The target was a virion structural protein.

Target sequence: MANTFKVVNFAAEPNTAGANSGAAYDVYTAGSGVTAIVLGLVLANIHTSQITADVRLVSTTSARGGNNDVANGTSVIIAGAPIPVGSSLEIMSGNKVVLEAGDKLSIDCSVADKLSGTLSIMEIT

Starting binder sequence: SEEARQIMLKGVRRLLRHAIREFTEMGEIINIHQAVRNMRENTRDPEMYEGMVKIFFEVLEELGAPTIDENQ

Backbone model:
């Protein structure tokens, strides 16, 4: 059993093809047998103008029947939050968001390759 | 770019100060070897990695955080 302090950094280009679509990026997925506590997240604007950022918690919650499985499995922590030039946005400090095994933290921004960030977590195994 | 790296590193210092304090206030001890290994594996830019590690040790000292250095 271990409680691990872990830092995940993602650079301005989260996809390997260098695509500039602003497609959502799964920064962290809690592994099998892991419970993760988010200690904090910092999102940095490395663009020459303002960007906006989205942060979502993607759960592996099973469908509740019917046709809205995805809506029940994803919650929005921040939608369209503006980050000024030369600045960073600090979120989830003190909120202790918990990810169960298979849960993901997903991030997106309005301008491809212009959002960088650092995530600090505690993994409980 | 150097400018982007400095923006990120400023944020990293604020983040690590909070995160290390919260982790240790839960009664946990930071494994330095494991944390640095995780930073290396999760940081593509070697200069960003070096800056993050420097800040990590600076914040550990600033807070007097309890640590262990085990190869796991």
């Amino acid at each position: 059993m271990a409680n691990t302090f872990k830092v995940v950094n993602f650079a301005a280009e989260p996809n390997t093809a260098g695509a500039n679509s602003g497609a959502a990026y799964d920064v962290y997925t809690a592994g099998s047998g892991v419970t993760a506590i988010v200690l904090g997240l910092v999102l940095a604007n490395i663009h020459t103008s303002q960007i906006t950022a989205d942060v979502r918690l993607v759960s592996t919650t099973s469908a509740r029947g019917g046709n809205n499985d995805v809506a029940n499995g994803t919650s929005v922590i921040i939608a369209g939050a503006p980050i000024p030039v030369g600045s960073s946005l600090e979120i989830m400090s003190g909120n202790k968001v918990v990810l169960e095994a298979g849960d993901k933290l997903s991030i997106d921004c309005s301008v491809a390759d212009k959002l960088s960030g650092t995530l600090s977590i505690m993994e409980i195994t | 770019s150097e400018e982007a790296r400095q923006i990120m590193l400023k944020g990293v210092r604020r983040l690590l100060r909070h995160a290390i304090r919260e982790f240790t206030e839960m009664g946990e001890i930071i494994n330095i070897h494991q944390a640095v290994r995780n930073m290396r594996e999760n940081t593509r830019d070697p200069e960003m990695y070096e800056g993050m590690v420097k800040i990590f040790f600076e914040v550990l000292e600033e807070l007097g955080a309890p640590t262990i250095d085990e190869n796991q």

None of these binders was made or tested, so every structure and binding effect is a prediction.

The first design carried N38S, and its predicted affinity for the target rose. Asn38, in the binder's second helix, had rested against target Lys6. Serine kept that contact and added a hydrogen bond to the backbone of target Val7, while binder Met8 picked up target Ile46. The short side chain probably placed its hydroxyl at a good distance from the strand. This became the working design.

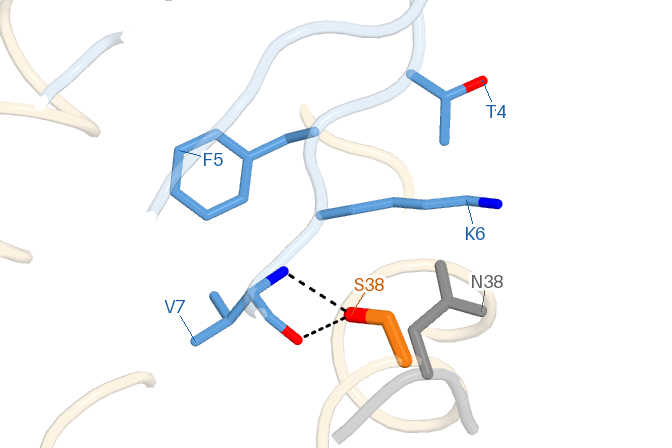
N38S beside target Thr4, Phe5, Lys6 and Val7, with the old side chain gray, the new one orange and target residues blue. The close-ups each come from a single predicted structure, whose polar contacts are dashed; a bond that most other predictions lack is treated as absent in the text.

Of the working design and its Y49F variant, neither was predicted to be the better binder. Position 49, in the binder's third helix, made no steady target contact with or without the hydroxyl. The change was dropped.

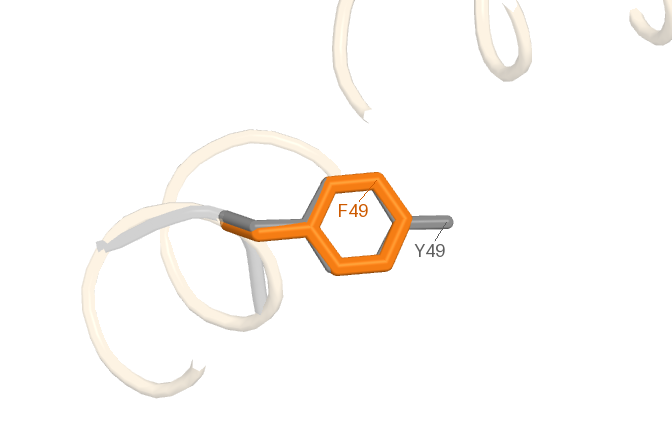
Y49F, with no target residue close enough to draw.

With R37Q and F57Y, the binder was expected to bind about as tightly. These positions, in its second and third helices, had no lasting hold on the target before or after. Binder Ile30 lost its contact with target Phe5 at no evident cost. Neither change was kept.

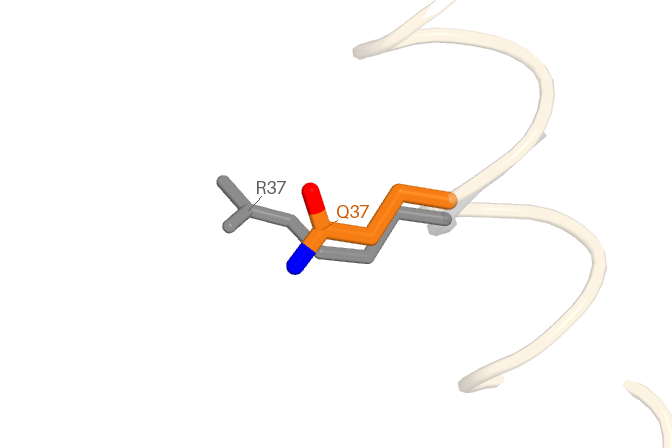
R37Q, with no target residue near enough to show.

When the binder carried T67V, its predicted affinity held steady. Valine resembles threonine in shape but lacks its hydroxyl, and neither engaged the target from this loop position. The working design retained Thr67.

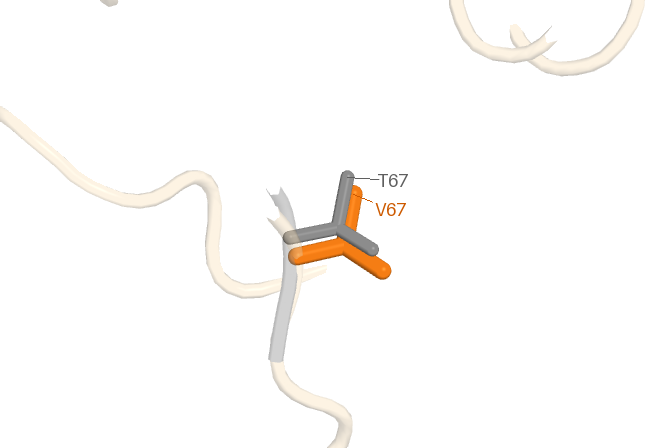
T67V, with no target residue within drawing range.

Between the working design and a variant with R37Q and E50R, the prediction favored neither. The changes removed a positive charge from the second helix and reversed a negative one in the third, but neither site made steady target contact. Both were set aside.

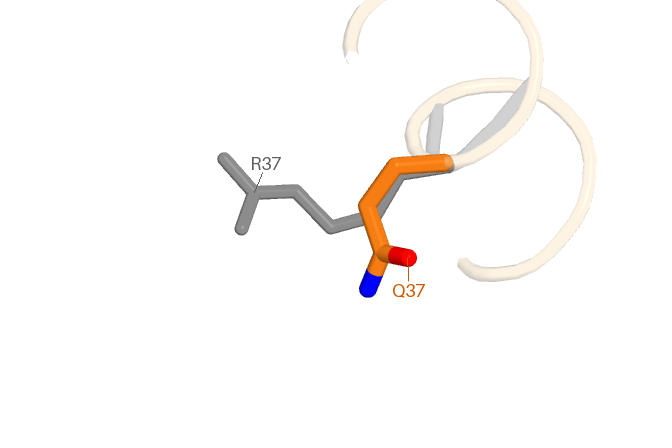
R37Q, without any target residue close enough to appear.

With M26I and N42I, the binder was expected to bind far less tightly. In its first helix, Met26 had touched target Lys96 and Met122, whereas the shorter, branched isoleucine reached only Met122. In its second helix, position 42 shifted from target Val8 to Asn9 and Phe10.

Binder Met8 gained target Ala44, but binder Arg14 and His18 lost hydrogen bonds to target Ser88 and the Gly94 backbone, respectively, and binder Thr43 left target Asn9. Either change might have unsettled the wider fit, and both were discarded.

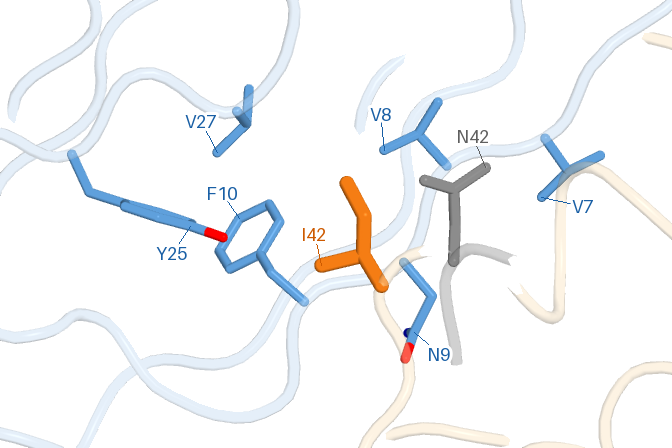
N42I near target Val7, Val8, Asn9, Phe10, Tyr25 and Val27.

Given R37Q alone, the binder's computed affinity stayed about level. As in both earlier pairings, neither arginine nor glutamine held on to the target, suggesting that this charge mattered little to the interface. Arg37 stayed in the working design.

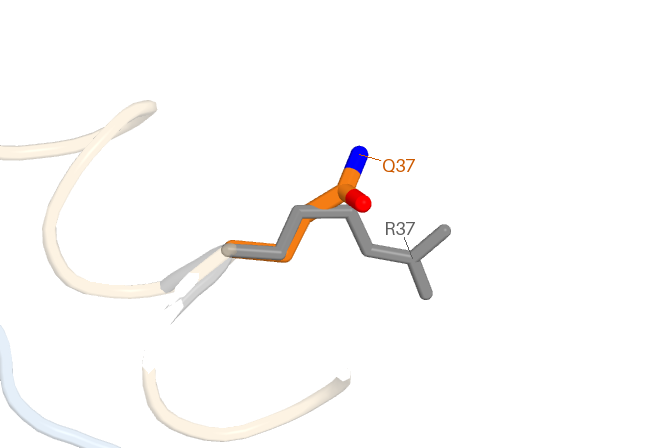
R37Q, with no target residue near enough to include.

Of the working design and a variant with Q34M and N42R, the better predicted binder was the variant. Both changes lay in the second helix. Met34 lay against target Thr4, as glutamine had. Arg42 kept asparagine's contact with target Val8, added Asn9 and formed a hydrogen bond to the backbone of target Val27, although binder Thr43 lost its own contact with Asn9.

Arginine's long reach and hydrogen-bonding tip offered a plausible explanation, but neither change was tried alone. Both entered the working design.

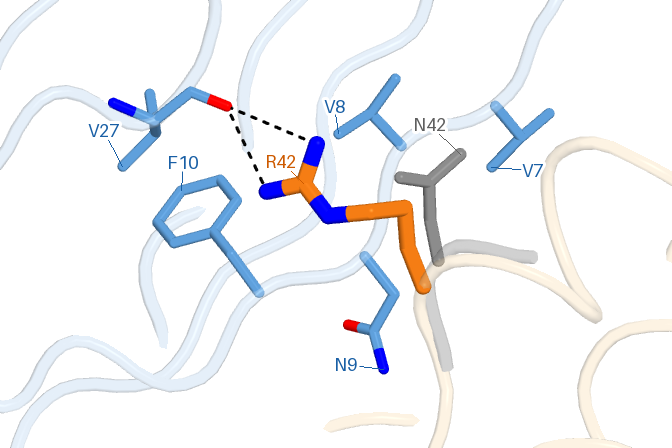
N42R among target Val7, Val8, Asn9, Phe10 and Val27.

With S38G, the binder was expected to hold the target far more weakly. Ser38 had touched target Lys6 and bonded to the Val7 backbone, while glycine only grazed Val7. Binder Met26 and Arg42 also let go of target Lys96 and Val8, respectively. Losing the hydroxyl probably removed an anchor, and glycine's flexibility may have loosened the helix. Serine was retained.

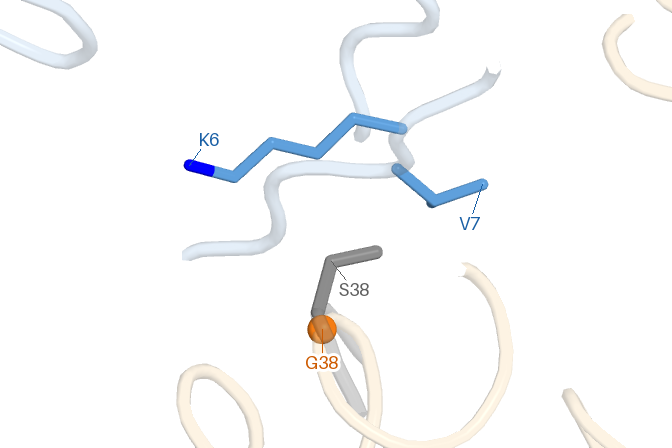
S38G next to target Lys6 and Val7.

Between the working design and its A19L variant, the prediction favored the working design by a wide margin. Ala19, in the binder's first helix, had nestled against target Phe5 and Leu39. With leucine, the binder could not be placed reliably on the target. The surroundings were hydrophobic, but apparently had little room beyond a methyl group, so alanine stayed.

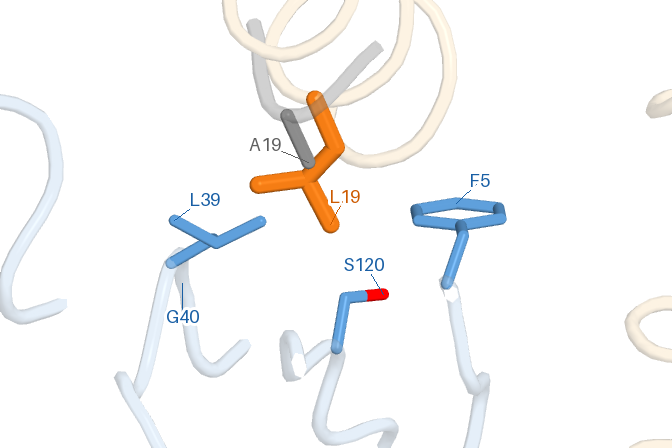
A19L with target Phe5, Leu39, Gly40 and Ser120.

When the binder carried A19R, its predicted affinity fell sharply. Again no trustworthy bound arrangement emerged. Arginine brought both bulk and charge to the spot by target Phe5 and Leu39, but since uncharged leucine had also fared badly, size was the simplest shared explanation. The change was rejected.

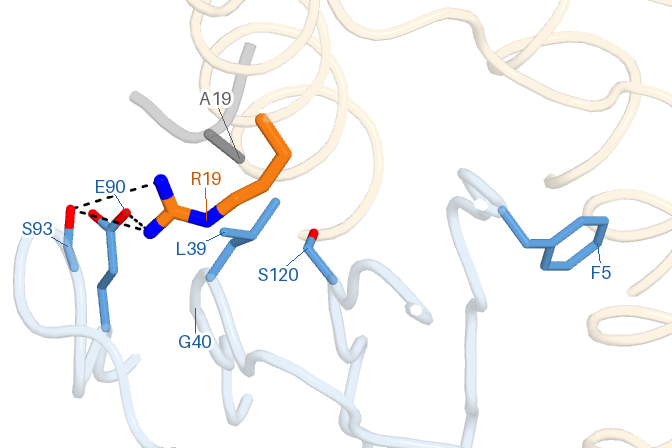
A19R with target Phe5, Leu39, Gly40, Glu90, Ser93 and Ser120.

With L15H and I30F, much weaker binding was expected. Leu15, in the binder's first helix, had covered target Gly40, Leu41, Val42, Thr118 and Ser120. Histidine kept these, added Leu119 and formed hydrogen bonds to both the backbone and side chain of Ser120. In the binder's following loop, position 30 touched target Phe5 as either residue, and Glu28 gained target Met122.

The added contacts did not explain the decline. Burying a polar histidine may have cost more in lost hydration than its bonds repaid, or the larger Phe30 may have fitted poorly. Neither was carried forward.

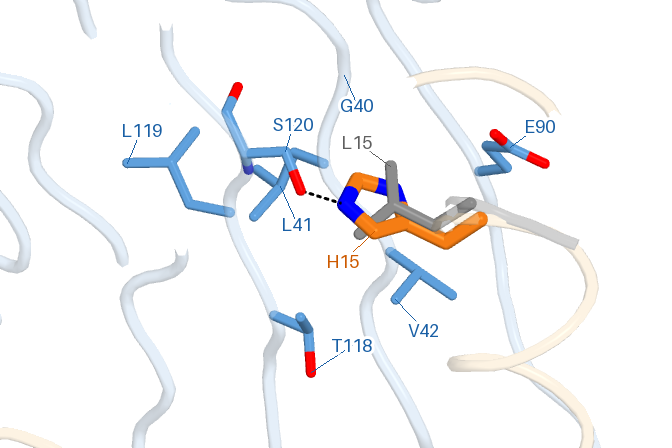
L15H against target Gly40, Leu41, Val42, Glu90, Thr118, Leu119 and Ser120.

Once M39Q was introduced, the binder's modelled affinity dropped steeply. Met39, in its second helix, had leaned on target Val7, and the glutamine variant had no dependable placement. A polar amide was probably a poor substitute for methionine against a hydrophobic side chain. The working design kept Met39.

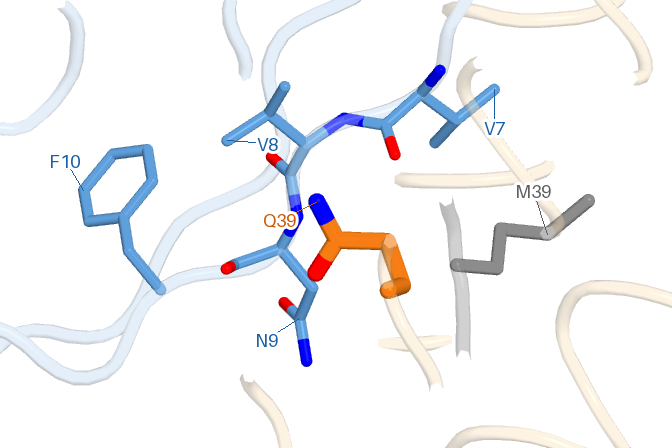
M39Q laid onto the earlier design's pose, near target Val7, Val8, Asn9 and Phe10.

Of the working design and a variant with E28R and I30M, the working design was by far the better predicted binder. In the binder's loop, Glu28 had formed a hydrogen bond with target Asn3, which arginine touched without bonding. Met30 preserved isoleucine's contact with target Phe5, and binder Arg14 and Thr43 gained contacts with target Glu90 and Asn9, respectively. The lost bond, reversed charge or more flexible methionine could each have contributed. Both changes were dropped.

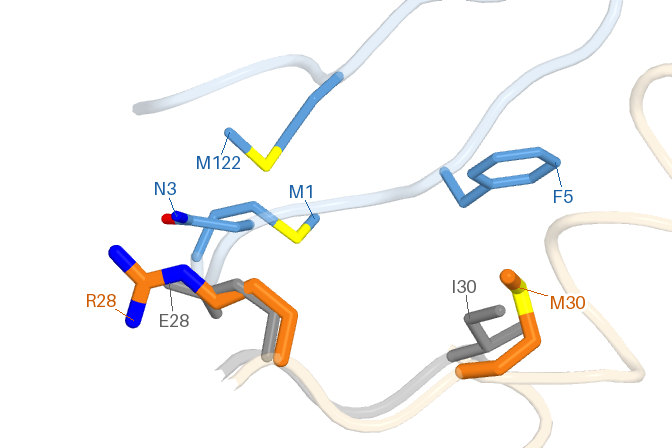
E28R and I30M beside target Met1, Asn3, Phe5 and Met122.

With I7V and F23N, the binder was expected to bind much less tightly. Along its first helix, Ile7 had met target Gly86 and Ser87, while Phe23 had spread across target Asn3, Thr4, Phe5, Leu39 and Met122. The variant could not be positioned with confidence. Losing the broad aromatic ring seemed the likelier cause, though the shortening at position 7 could not be excluded. Neither change was adopted.

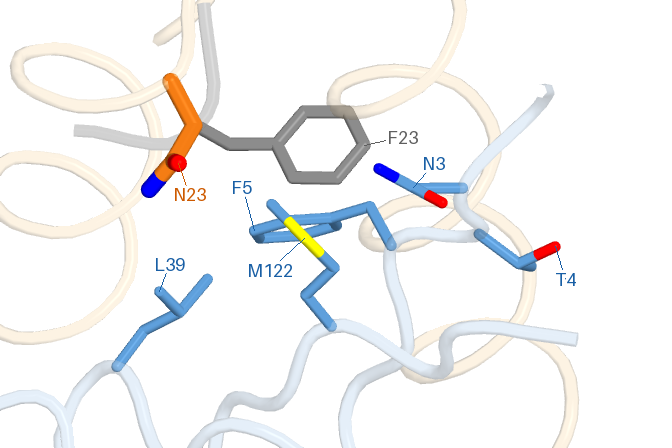
F23N laid onto the earlier design's pose, with target Asn3, Thr4, Phe5, Leu39 and Met122.

When the binder carried A19L and E22M, its computed affinity fell a long way. No reliable complex emerged. Besides enlarging the residue facing target Phe5 and Leu39, this design removed the first-helix glutamate that had formed a salt bridge with target Lys96. Because A19L alone had been so damaging, the result said little about that bridge. The working design stood.

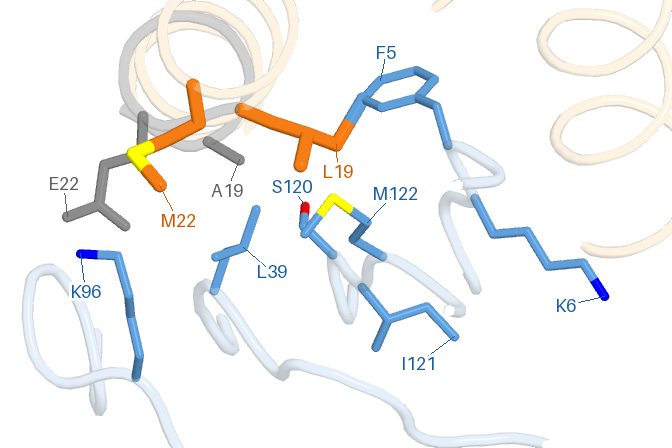
A19L and E22M near target Phe5, Lys6, Leu39, Lys96 and Met122.

Between the working design and a variant with M34S and M52Q, the stronger predicted binder was the working design. Binder Met34 had rested on target Thr4, whereas serine merely brushed Thr4 and Phe5. In the third helix, Gln52 exchanged methionine's packing against target Asn9 for a hydrogen bond, and elsewhere binder Arg14 gained contact with target Glu90. These gains apparently did not repay the packing lost at one or both sites, and both methionines stayed.

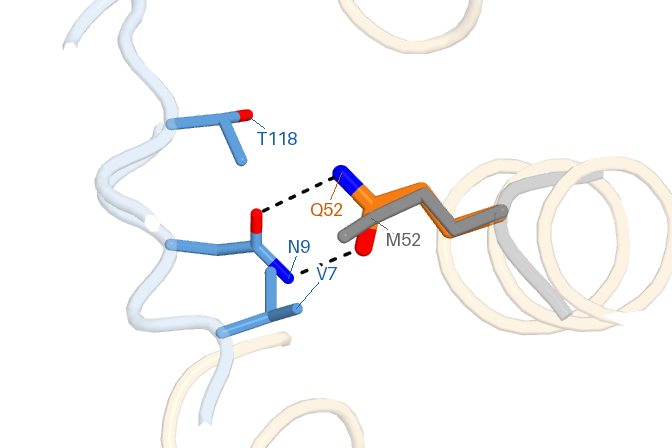
M52Q beside target Val7, Asn9 and Thr118.

With A4P and F23Y, the binder was expected to bind more tightly. Pro4 touched target Ile46 as alanine had, near the start of the first helix, where proline is usually tolerated. Tyr23 kept the ring against target Thr4, Phe5, Leu39 and Met122 and made hydrogen bonds to the backbones of target Asn3 and Phe5. Binder Glu28 also gained target Met122, and binder Arg44 reached target Pro14.

Tyrosine plausibly helped by adding polar bonds while preserving aromatic packing, although its effect was never separated from proline's. Both changes were kept.

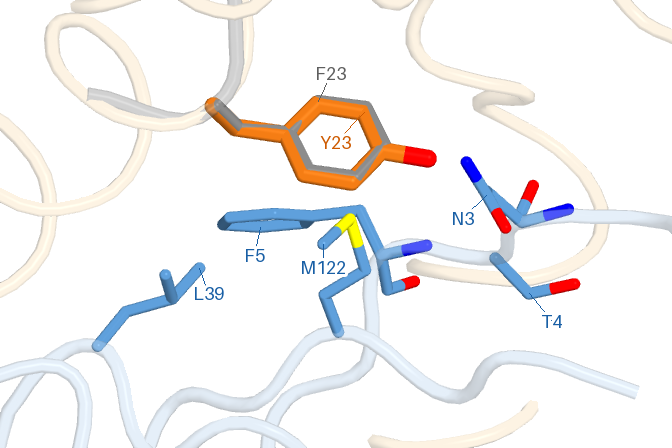
F23Y among target Asn3, Thr4, Phe5, Leu39 and Met122.

The best design overall combined A4P, F23Y, Q34M, N38S and N42R. It was predicted to bind far better than the starting binder, and its interface was modelled with confidence.

Final binder sequence: SEEPRQIMLKGVRRLLRHAIREYTEMGEIINIHMAVRSMRERTRDPEMYEGMVKIFFEVLEELGAPTIDENQ

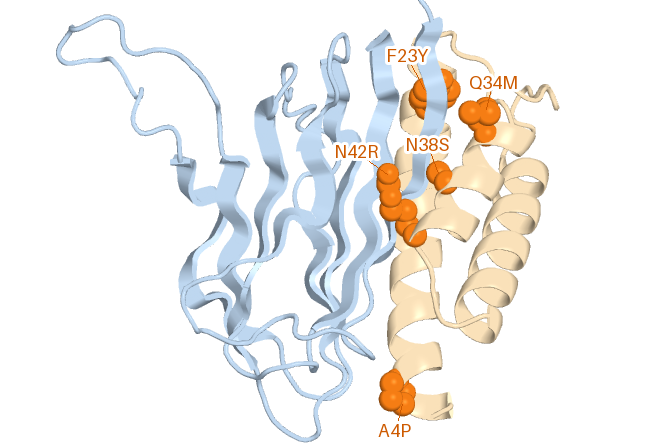
The final complex, with the target pale blue, the binder pale orange and side chains that differ from the start as orange spheres.

For this target, the predictions favored a binder whose first helix laid a closely fitted hydrophobic face across the target's strands: leucine at 15, a small alanine at 19 and an aromatic ring at 23, tyrosine in the best design. Alongside them, binder Arg14 and Glu22 paired with target Glu90 and Lys96, and binder Glu28 bonded to target Asn3. In the second helix, single changes supported serine at 38 for the target's Val7 backbone and methionine at 39 for packing on that same residue. Support for binder Pro4, Arg42 and the methionines at 26, 34 and 52 came only from paired changes.

The predictions disfavored bulk at binder position 19, glycine at 38 and glutamine at 39, and less certainly polar replacements for Leu15 or the ring at 23. The changes at 37, 49, 50, 57 and 67 made little difference. New hydrogen bonds accompanied better predicted binding where existing packing was preserved, but not where a polar side chain took the place of leucine or methionine.